# Mutational analysis of a minibinder against Salinivibrio structural protein P5

The binder covers two surfaces of structural protein P5 from an unclassified Salinivibrio. One is the N-terminal helix, which begins with lysines and continues as a long hydrophobic stretch. The other is a patch made largely of loops, where charged and aromatic side chains lie close together. The binder has 83 residues in four helices, of which the first two lie along the target helix and the last meets the loops. All structures and outcomes described here are predictions from models, and none has been checked by experiment.

Target sequence: MKKATLTLAVLAVLLMLARLKTGKNTMTVSGDKERGIRNKNPLNIEYQKNNDWHGQTGHDGRFAIFSSPVYGFRAAARIIENYREKYGLDTLAGVICRWAPKSENNTSAYISYVAEQTGLAPNSVIDASNIVPVLAAMVAFENGAEYASYYDTDTIAKGVQLA

Starting binder: SSDEEEEDKLLKLLLKLMVKTVKLSGNSAKMLKQLFEILKPVGLSKKQQKKMKEYMKKNLSRGEYEDFLEEFKKYQAAQAAAN

A model of the two together, with the target as the first chain:
Amino acid sequence: MKKATLTLAVLAVLLMLARLKTGKNTMTVSGDKERGIRNKNPLNIEYQKNNDWHGQTGHDGRFAIFSSPVYGFRAAARIIENYREKYGLDTLAGVICRWAPKSENNTSAYISYVAEQTGLAPNSVIDASNIVPVLAAMVAFENGAEYASYYDTDTIAKGVQLA
Amino acid sequence: SSDEEEEDKLLKLLLKLMVKTVKLSGNSAKMLKQLFEILKPVGLSKKQQKKMKEYMKKNLSRGEYEDFLEEFKKYQAAQAAAN
């Protein structure tokens, strides 16, 4: 009984996956976007009771909600700078290990993805010259590859400038 | 034990496919609702549910995982009511 129902579930999910790969899925509508996109918090900055970010308007129980994605990018840039200042973490790998720890994430895949998308090595230093493309790659990993170009570089750069 | 081994293999495959489907969809909340409708008749044991939760925690992004947890809690409640 359970083996049969598991087999049927596998087949059903395979069919769903096949439809998504062919681009025949019409389920995406503007009101039903990924959580980070809905929250205007594209890098999923966690809510902390004692830490109000500029432009923060609320939270969803775990993640902050911003009035604009620009403020979400500002907060992300501030966090990355704090990693450098407080912990001496300024490499791509070091930042991502702290951002997305192994206990809750596939951190190796995250580092590899961002390195590939930016052309940086894992031991490359994140600085003003490369932080915008780093954040862009992180958006895609956090929310899905469909969102890789969802925000233009000017939006991300504006957030970085306000940090 | 052979049946348990086969169920474990099927469960691992199912979880891997679910993660791929969620990540490709661009809408985790909607996709997870559909995936849990597929799972409704499966009746996963508490051990299998724990394996699912652990797998999803490690393989979904943080936002995807929160969407998973919302549907997972509904699934657990429905399974408990069915007993």
């Amino acid at each position: 009984m359970k083996k049969a129902t598991l087999t049927l579930a596998v087949l059903a999910v395979l069919l769903m996956l096949a439809r998504l790969k062919t681009g025949k899925n019409t389920m995406t509508v503007s009101g039903d976007k990924e959580r980070g996109i809905r929250n205007k918090n594209p890098l999923n900055i966690e809510y902390q009771k004692n830490n109000d970010w500029h432009g923060q308007t609320g939270h969803d129980g775990r993640f902050a909600i911003f009035s604009s994605p620009v403020y979400g990018f500002r907060a992300a840039a501030r966090i990355i700078e704090n990693y450098r200042e407080k912990y001496g973490l300024d490499t791509l790998a070091g930042v991502i290990c702290r951002w997305a720890p192994k206990s809750e994430n596939n951190t190796s895949a995250y580092i590899s993805y961002v390195a590939e998308q930016t052309g940086l090595a894992p031991n490359s230093v994140i600085d003003a010259s490369n932080i915008v493309p780093v954040l862009a790659a992180m958006v895609a990993f956090e929310n899905g590859a469909e969102y890789a170009s969802y925000y233009d570089t000017d939006t991300i750069a504006k957030g970085v400038q306000l940090a | 034990s052979s049946d348990e081994e086969e169920e474990d293999k099927l469960l691992k495959l199912l979880l891997k496919l679910m993660v791929k489907t969620v990540k490709l969809s661009g809408n985790s909340a909607k996709m997870l609702k559909q995936l849990f409708e597929i799972l409704k008749p499966v009746g996963l044991s508490k051990k299998q549910q724990k394996k699912m939760k652990e797998y999803m925690k490690k393989n979904l992004s943080r936002g995807e995982y929160e969407d998973f947890l919302e549907e997972f809690k509904k699934y657990q409640a429905a399974q408990a009511a069915a007993n």

Each mutant is made from, and compared with, the current lead, which is initially the starting binder.

(1) E66F is predicted to be advantageous and becomes the current lead. In binder helix 4, E66 lies against target R35, R62 and F63 and forms a salt bridge with target R62. Phenylalanine gives up the bridge and the R35 contact but stays against the other two side chains, suggesting that a ring suits their flat faces better than a carboxylate does. Nearby contacts also shift, with binder K57 and R62 gaining hydrogen bonds to the target K102 backbone and N105, respectively.

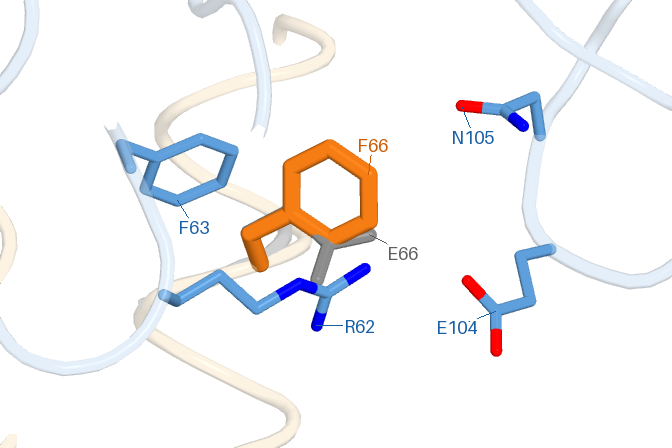
E66F near target R62, F63, E104 and N105, with the earlier binder laid onto the new pose, the old side chain gray, the new one orange and target residues blue. Here and below, any dashes link polar atoms that lie close in one sampled model; the text follows the consensus of the predictions, so the two can differ.

(2) L17V/K23E is expected to reduce affinity sharply. In binder helix 1, L17 contacts target L14, while valine contacts both V13 and L14. Binder position 23 only grazes target E146 in either form. The contacts do not explain so large a loss, although the lower helix propensity of valine or an added negative charge near E146 could contribute.

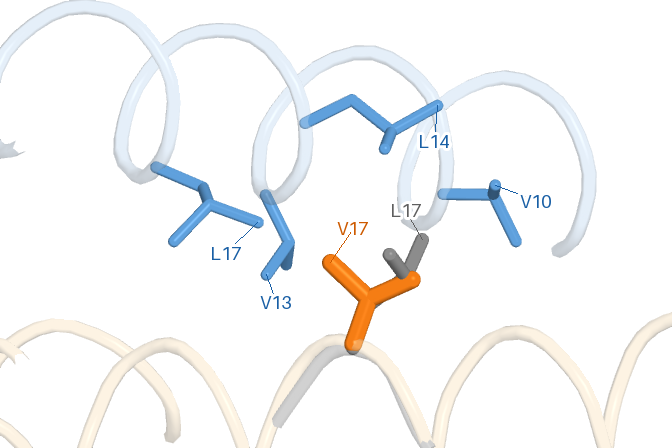
Binder L17V beside target V10, V13, L14 and L17.

(3) T21A/E64Q is expected to enhance affinity, and both mutations are carried forward. In helix 1, T21 barely reaches the target, whereas alanine settles against target L17, as does binder L17. In helix 4, glutamine removes a negative charge close to target E34 and E146. Closer packing and relief of repulsion are both plausible causes, apparently outweighing a few contacts lost elsewhere, but their shares cannot be separated.

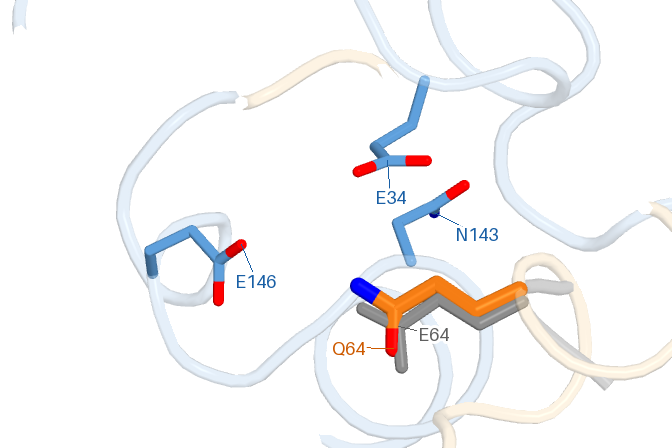
Binder E64Q with target E34, N143 and E146.

(4) N27D/F66E is predicted to be severely damaging. Binder N27, in the loop after helix 1, touches target D32 and K33 and hydrogen-bonds to R38. Aspartate forms a salt bridge to R38 but brings its charge close to D32. Glutamate at binder position 66 restores the bridge to target R62, yet it reverses the advantageous mutation of mutant 1, which probably accounts for part of the loss.

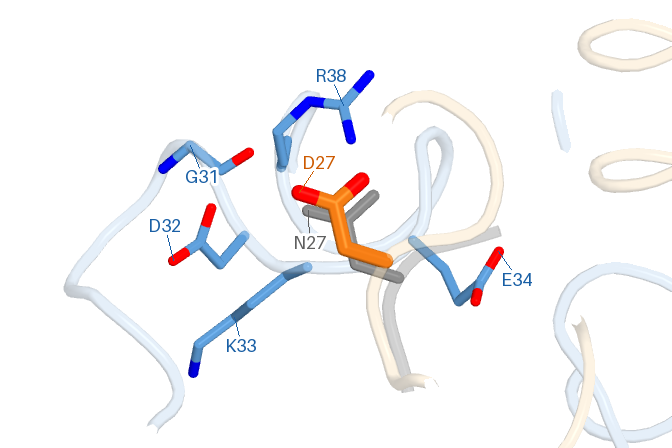
Binder N27D among target G31, D32, K33, E34 and R38.

(5) For L14R/K57R, a large reduction in affinity is expected. Binder L14 in helix 1 rests on target A9 and V10, and arginine leaves them for target L6. In helix 3, arginine at position 57 moves a hydrogen bond from the backbone of target K102 to that of N105. Placing a charge against the hydrophobic helix is a likely cost, although K57R may share responsibility.

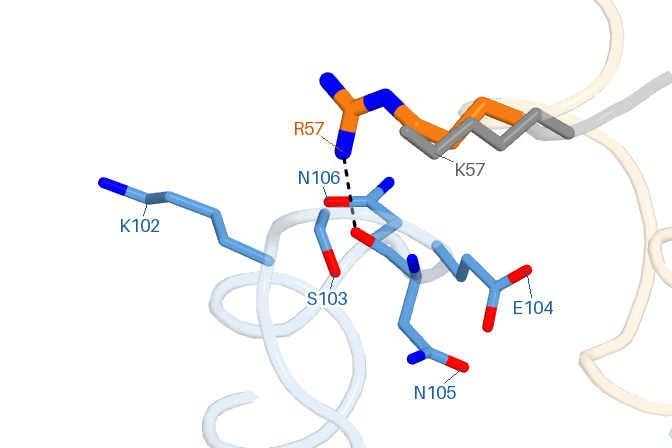
Binder K57R beside target residues K102 to N106.

(6) D3E is predicted to be tolerated, with no gain over the current lead, and is not retained. Near the start of binder helix 1, D3 forms a salt bridge with target K3, whereas the longer glutamate finds no stable partner. This peripheral bridge appears to contribute little.

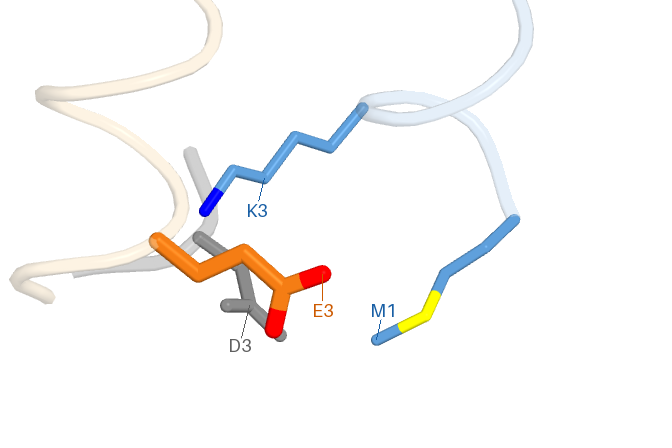
Binder D3E with target M1 and K3.

(7) L14V/K57Q leaves the expected affinity about the same and is not adopted. Valine preserves the contacts of binder L14 with target A9 and V10, so a smaller aliphatic residue seems sufficient. Glutamine at binder position 57 loses the hydrogen bond to the target K102 backbone and only brushes that loop, suggesting that the bond is dispensable.

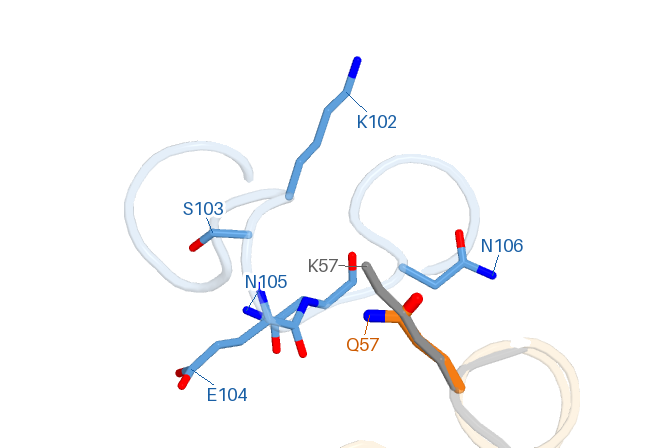
Binder K57Q beside target residues K102 to N106.

(8) E6L/L44I is predicted to be neutral, and the current lead stands. Leucine in binder helix 1 still lies against target K3 but cannot form the salt bridge made by E6. Binder L44, in the loop after helix 2, skims target K2 and L6, and isoleucine skims only K2. This end of the interface seems permissive.

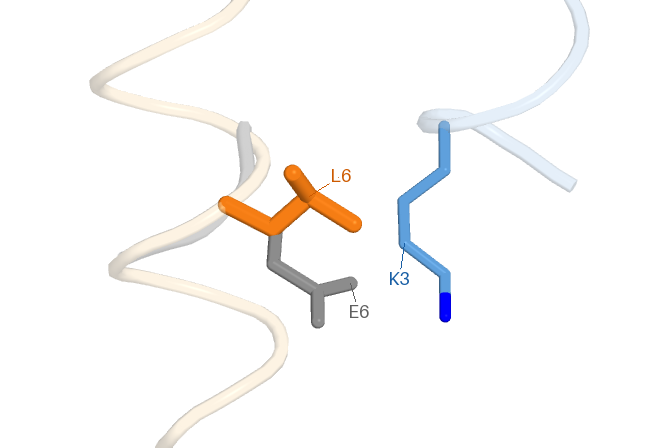
Binder E6L next to target K3.

(9) L14I/K30R is predicted to be tolerated without benefit and is set aside. Isoleucine keeps target A9 and V10 in contact and also reaches V13. In binder helix 2, arginine maintains the salt bridge from position 30 to target D32. Both mutations conserve the local chemistry, which may be why little changes.

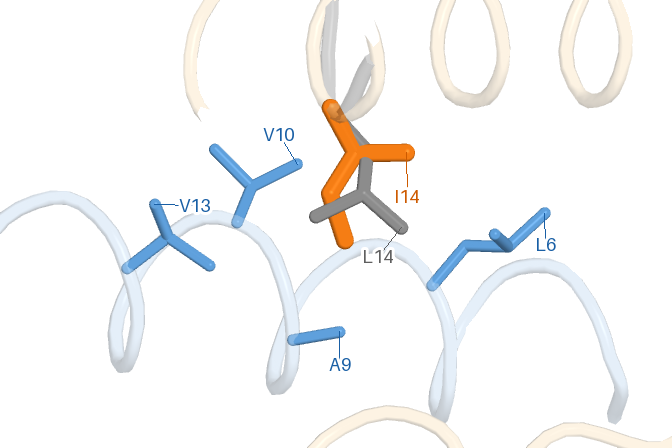
Binder L14I with target L6, A9, V10 and V13.

(10) L35R is expected to reduce affinity greatly. Binder L35 in helix 2 sits against target V13 and M16. Arginine touches the same pair, but binder M31 loses contact with target M16, and binder K30 loses its bridge to target D32. The probable cause is a charged group drawn out of water onto a nonpolar surface that offers it no partner.

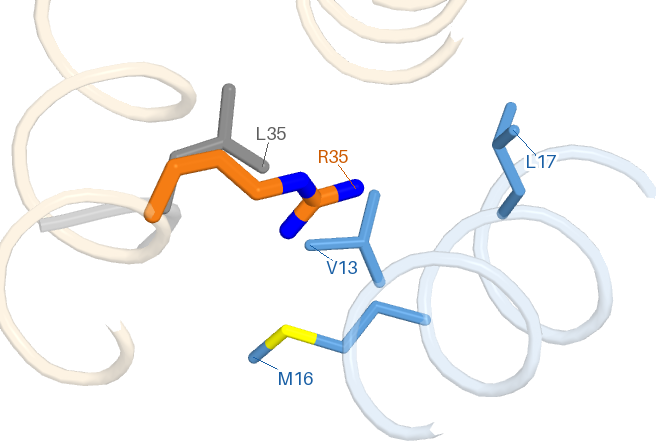
Binder L35R against target V13, M16 and L17.

(11) With L44V, no appreciable change in affinity is expected, and leucine is kept. The light contact of this binder loop position with target K2 persists, while that with target L6 disappears. As in mutant 8, the exact aliphatic shape seems unimportant here.

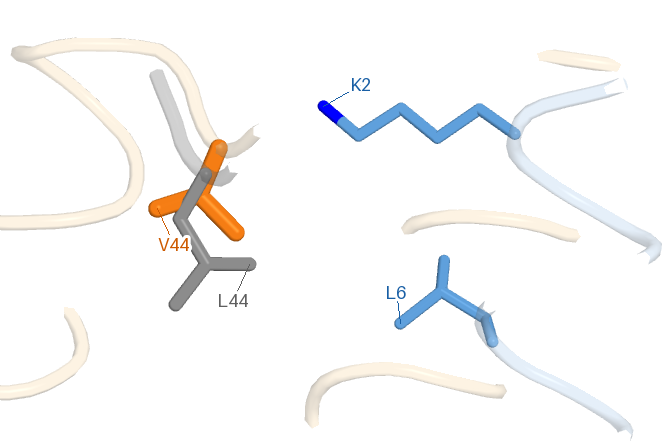
Binder L44V near target K2 and L6.

(12) L17W/Q64V is predicted to be tolerated but does not displace the current lead. Tryptophan retains the contacts of binder L17 with target L14 and L17 and loses V13, so there appears to be room for a large hydrophobic group. Valine at binder position 64, like glutamine, is uncharged and makes only glancing contact around target E34 and E142.

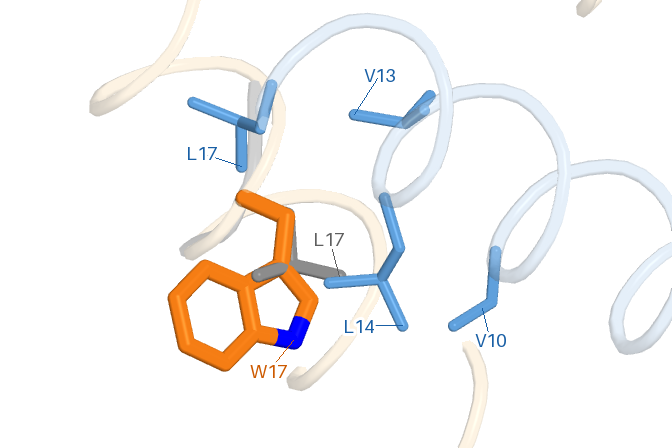
Binder L17W beside target V10, V13, L14 and L17.

(13) P41G/R62N is predicted to be highly damaging. Binder R62, at the start of helix 4, contacts target A100, Y110 and F141 and forms a salt bridge with E142. Asparagine keeps the hydrogen bonds to target N105 and the F141 backbone, but loses A100 and replaces the bridge with a hydrogen bond. Lost length and charge are a plausible explanation. Binder position 41 hardly meets target T5 in either form, although glycine could loosen the end of helix 2.

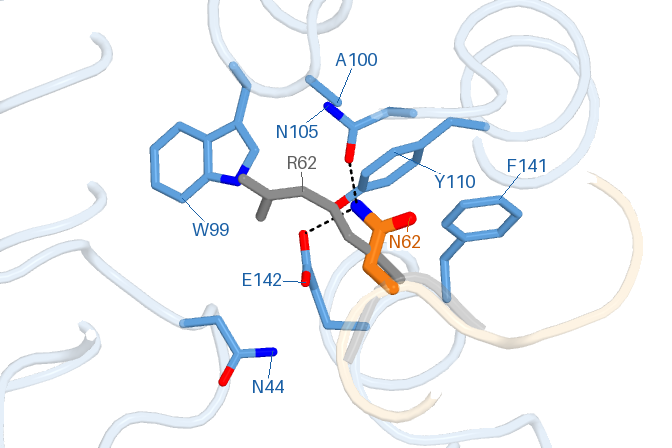
Binder R62N among target N44, W99, A100, N105, Y110, F141 and E142.

(14) L14F/K57H is expected to reduce affinity. Phenylalanine adds target V13 to the contacts with A9 and V10, as the tolerated isoleucine does, while histidine trades target K102 and N105 for E104. Binder N27 loses its hydrogen bond to target R38, and binder L35 separates from target M16. Either mutation could be disturbing the fit at a distance.

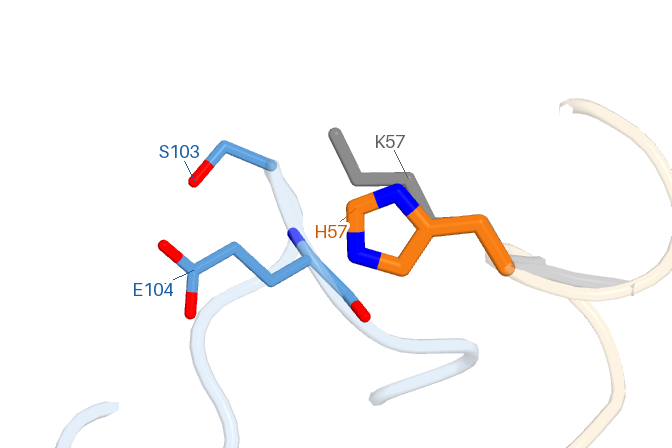
Binder K57H near target S103 and E104, with the earlier binder laid onto the new pose.

(15) S28N/F66A is predicted to be damaging. At the start of binder helix 2, S28 hydrogen-bonds to target E34, and asparagine adds bonds to K33. The adjacent binder loop rearranges, losing the backbone bond from G26 to target E34. Alanine at binder position 66 keeps target F63 but no longer reaches target R62. The new hydrogen bonds apparently fail to offset the missing ring, the altered loop or both.

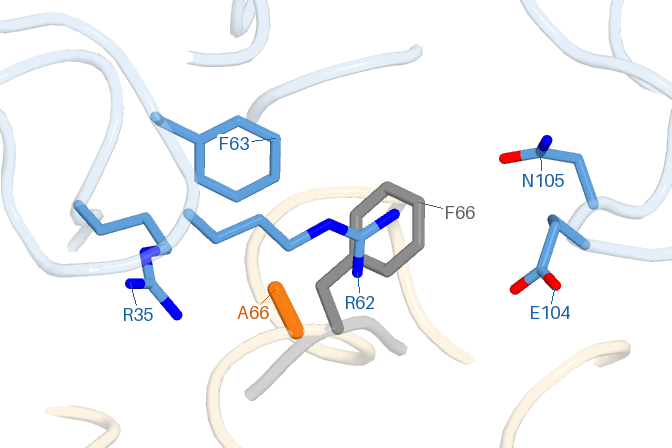
Binder F66A with target R35, R62, F63, E104 and N105.

(16) For K57R/E70Y, reduced affinity is expected. Binder E70 in helix 4 forms a salt bridge with target R35, whereas tyrosine makes no lasting contact. Arginine at position 57 engages more of the target loop around N105 than lysine does, but binder R62 loses its hydrogen bonds to target N105 and F141. The lost bridge and these broken bonds are both candidate causes.

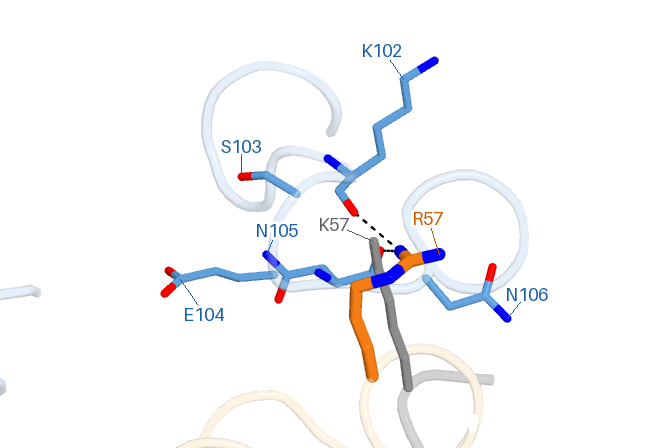
Binder K57R with target K102, S103, E104, N105 and N106.

(17) A29P/F66K is predicted to be damaging. Lysine gains a salt bridge to target E46, but gives up the contact of the ring with target F63 and puts a positive charge beside target R62. Position 29 in binder helix 2 remains marginal to the interface, though proline may reshape the preceding loop, where G26 switches its backbone bonding from target E34 to R35 and R38.

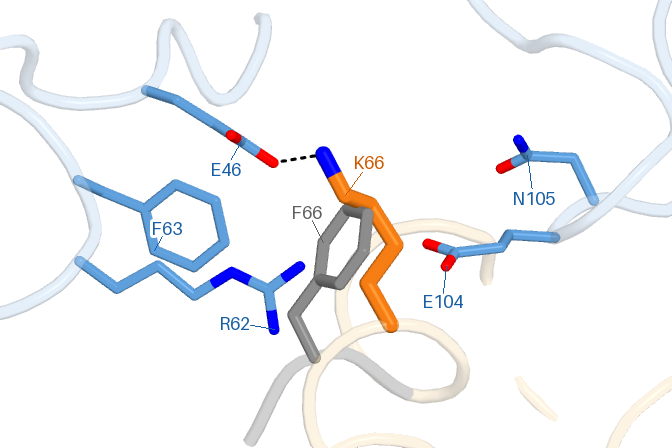
Binder F66K with target E46, R62, F63, E104 and N105.

(18) S28A/K58E is expected to enhance affinity and becomes the current lead. Alanine loses the side-chain hydrogen bond of binder S28 to target E34 but keeps the backbone one. Position 58 in helix 3 only grazes target N106, before and after. Elsewhere, binder L24 gains contact with target L20, and binder Q64 with target E34. A better overall seating is possible, but contacts at the mutated positions do not explain the gain.

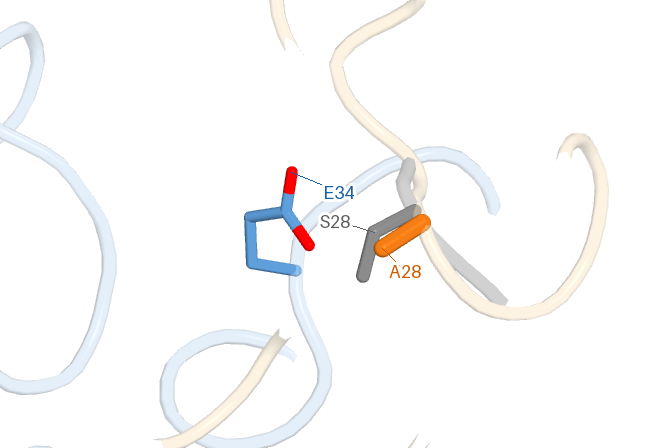
Binder S28A beside target E34.

The best design overall is mutant 18, which carries T21A/S28A/K58E/E64Q/F66 in place of the starting residues, with F66 arising from E66F. It is predicted to be far superior to the starting binder, and its interface is modelled with confidence.

Final binder: SSDEEEEDKLLKLLLKLMVKAVKLSGNAAKMLKQLFEILKPVGLSKKQQKKMKEYMKENLSRGQYFDFLEEFKKYQAAQAAAN

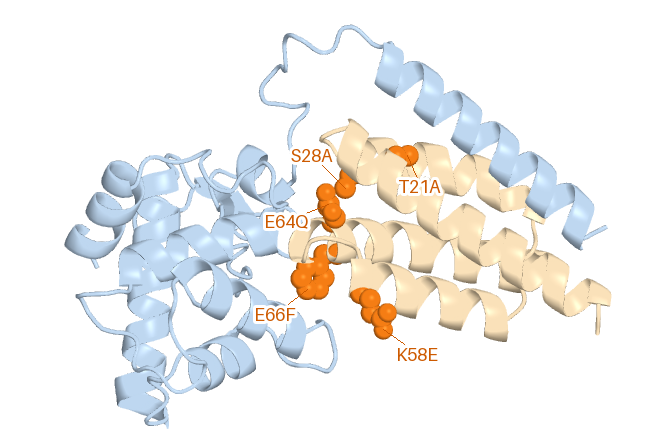
The final complex, with the target pale blue, the binder pale orange and side chains that differ from the start as orange spheres.

Along the target's N-terminal helix, the predictions favor a continuous hydrophobic face, supplied by binder L10, L13, L14, L17, A21, L24, M31, L35, I38 and V42. They argue for an aliphatic residue at position 14 and leucine or tryptophan at 17. Arginine on this face is disfavored, clearly at position 35 and probably at 14. Binder positions 3, 6 and 44, at the edge, tolerate the substitutions examined.

Against the target loops, the predictions favor phenylalanine at binder position 66, lying on target R62 and F63, over a charged or small residue. Evidence from paired mutations is less direct, but supports binder arginine at 62 to reach target E142, glutamate at 70 to meet target R35, a small residue at 28, and uncharged residues at 27 and 64, near target D32 and E34. Like charges in close proximity are best avoided, as are mutations that gain a salt bridge or hydrogen bond at the expense of existing packing.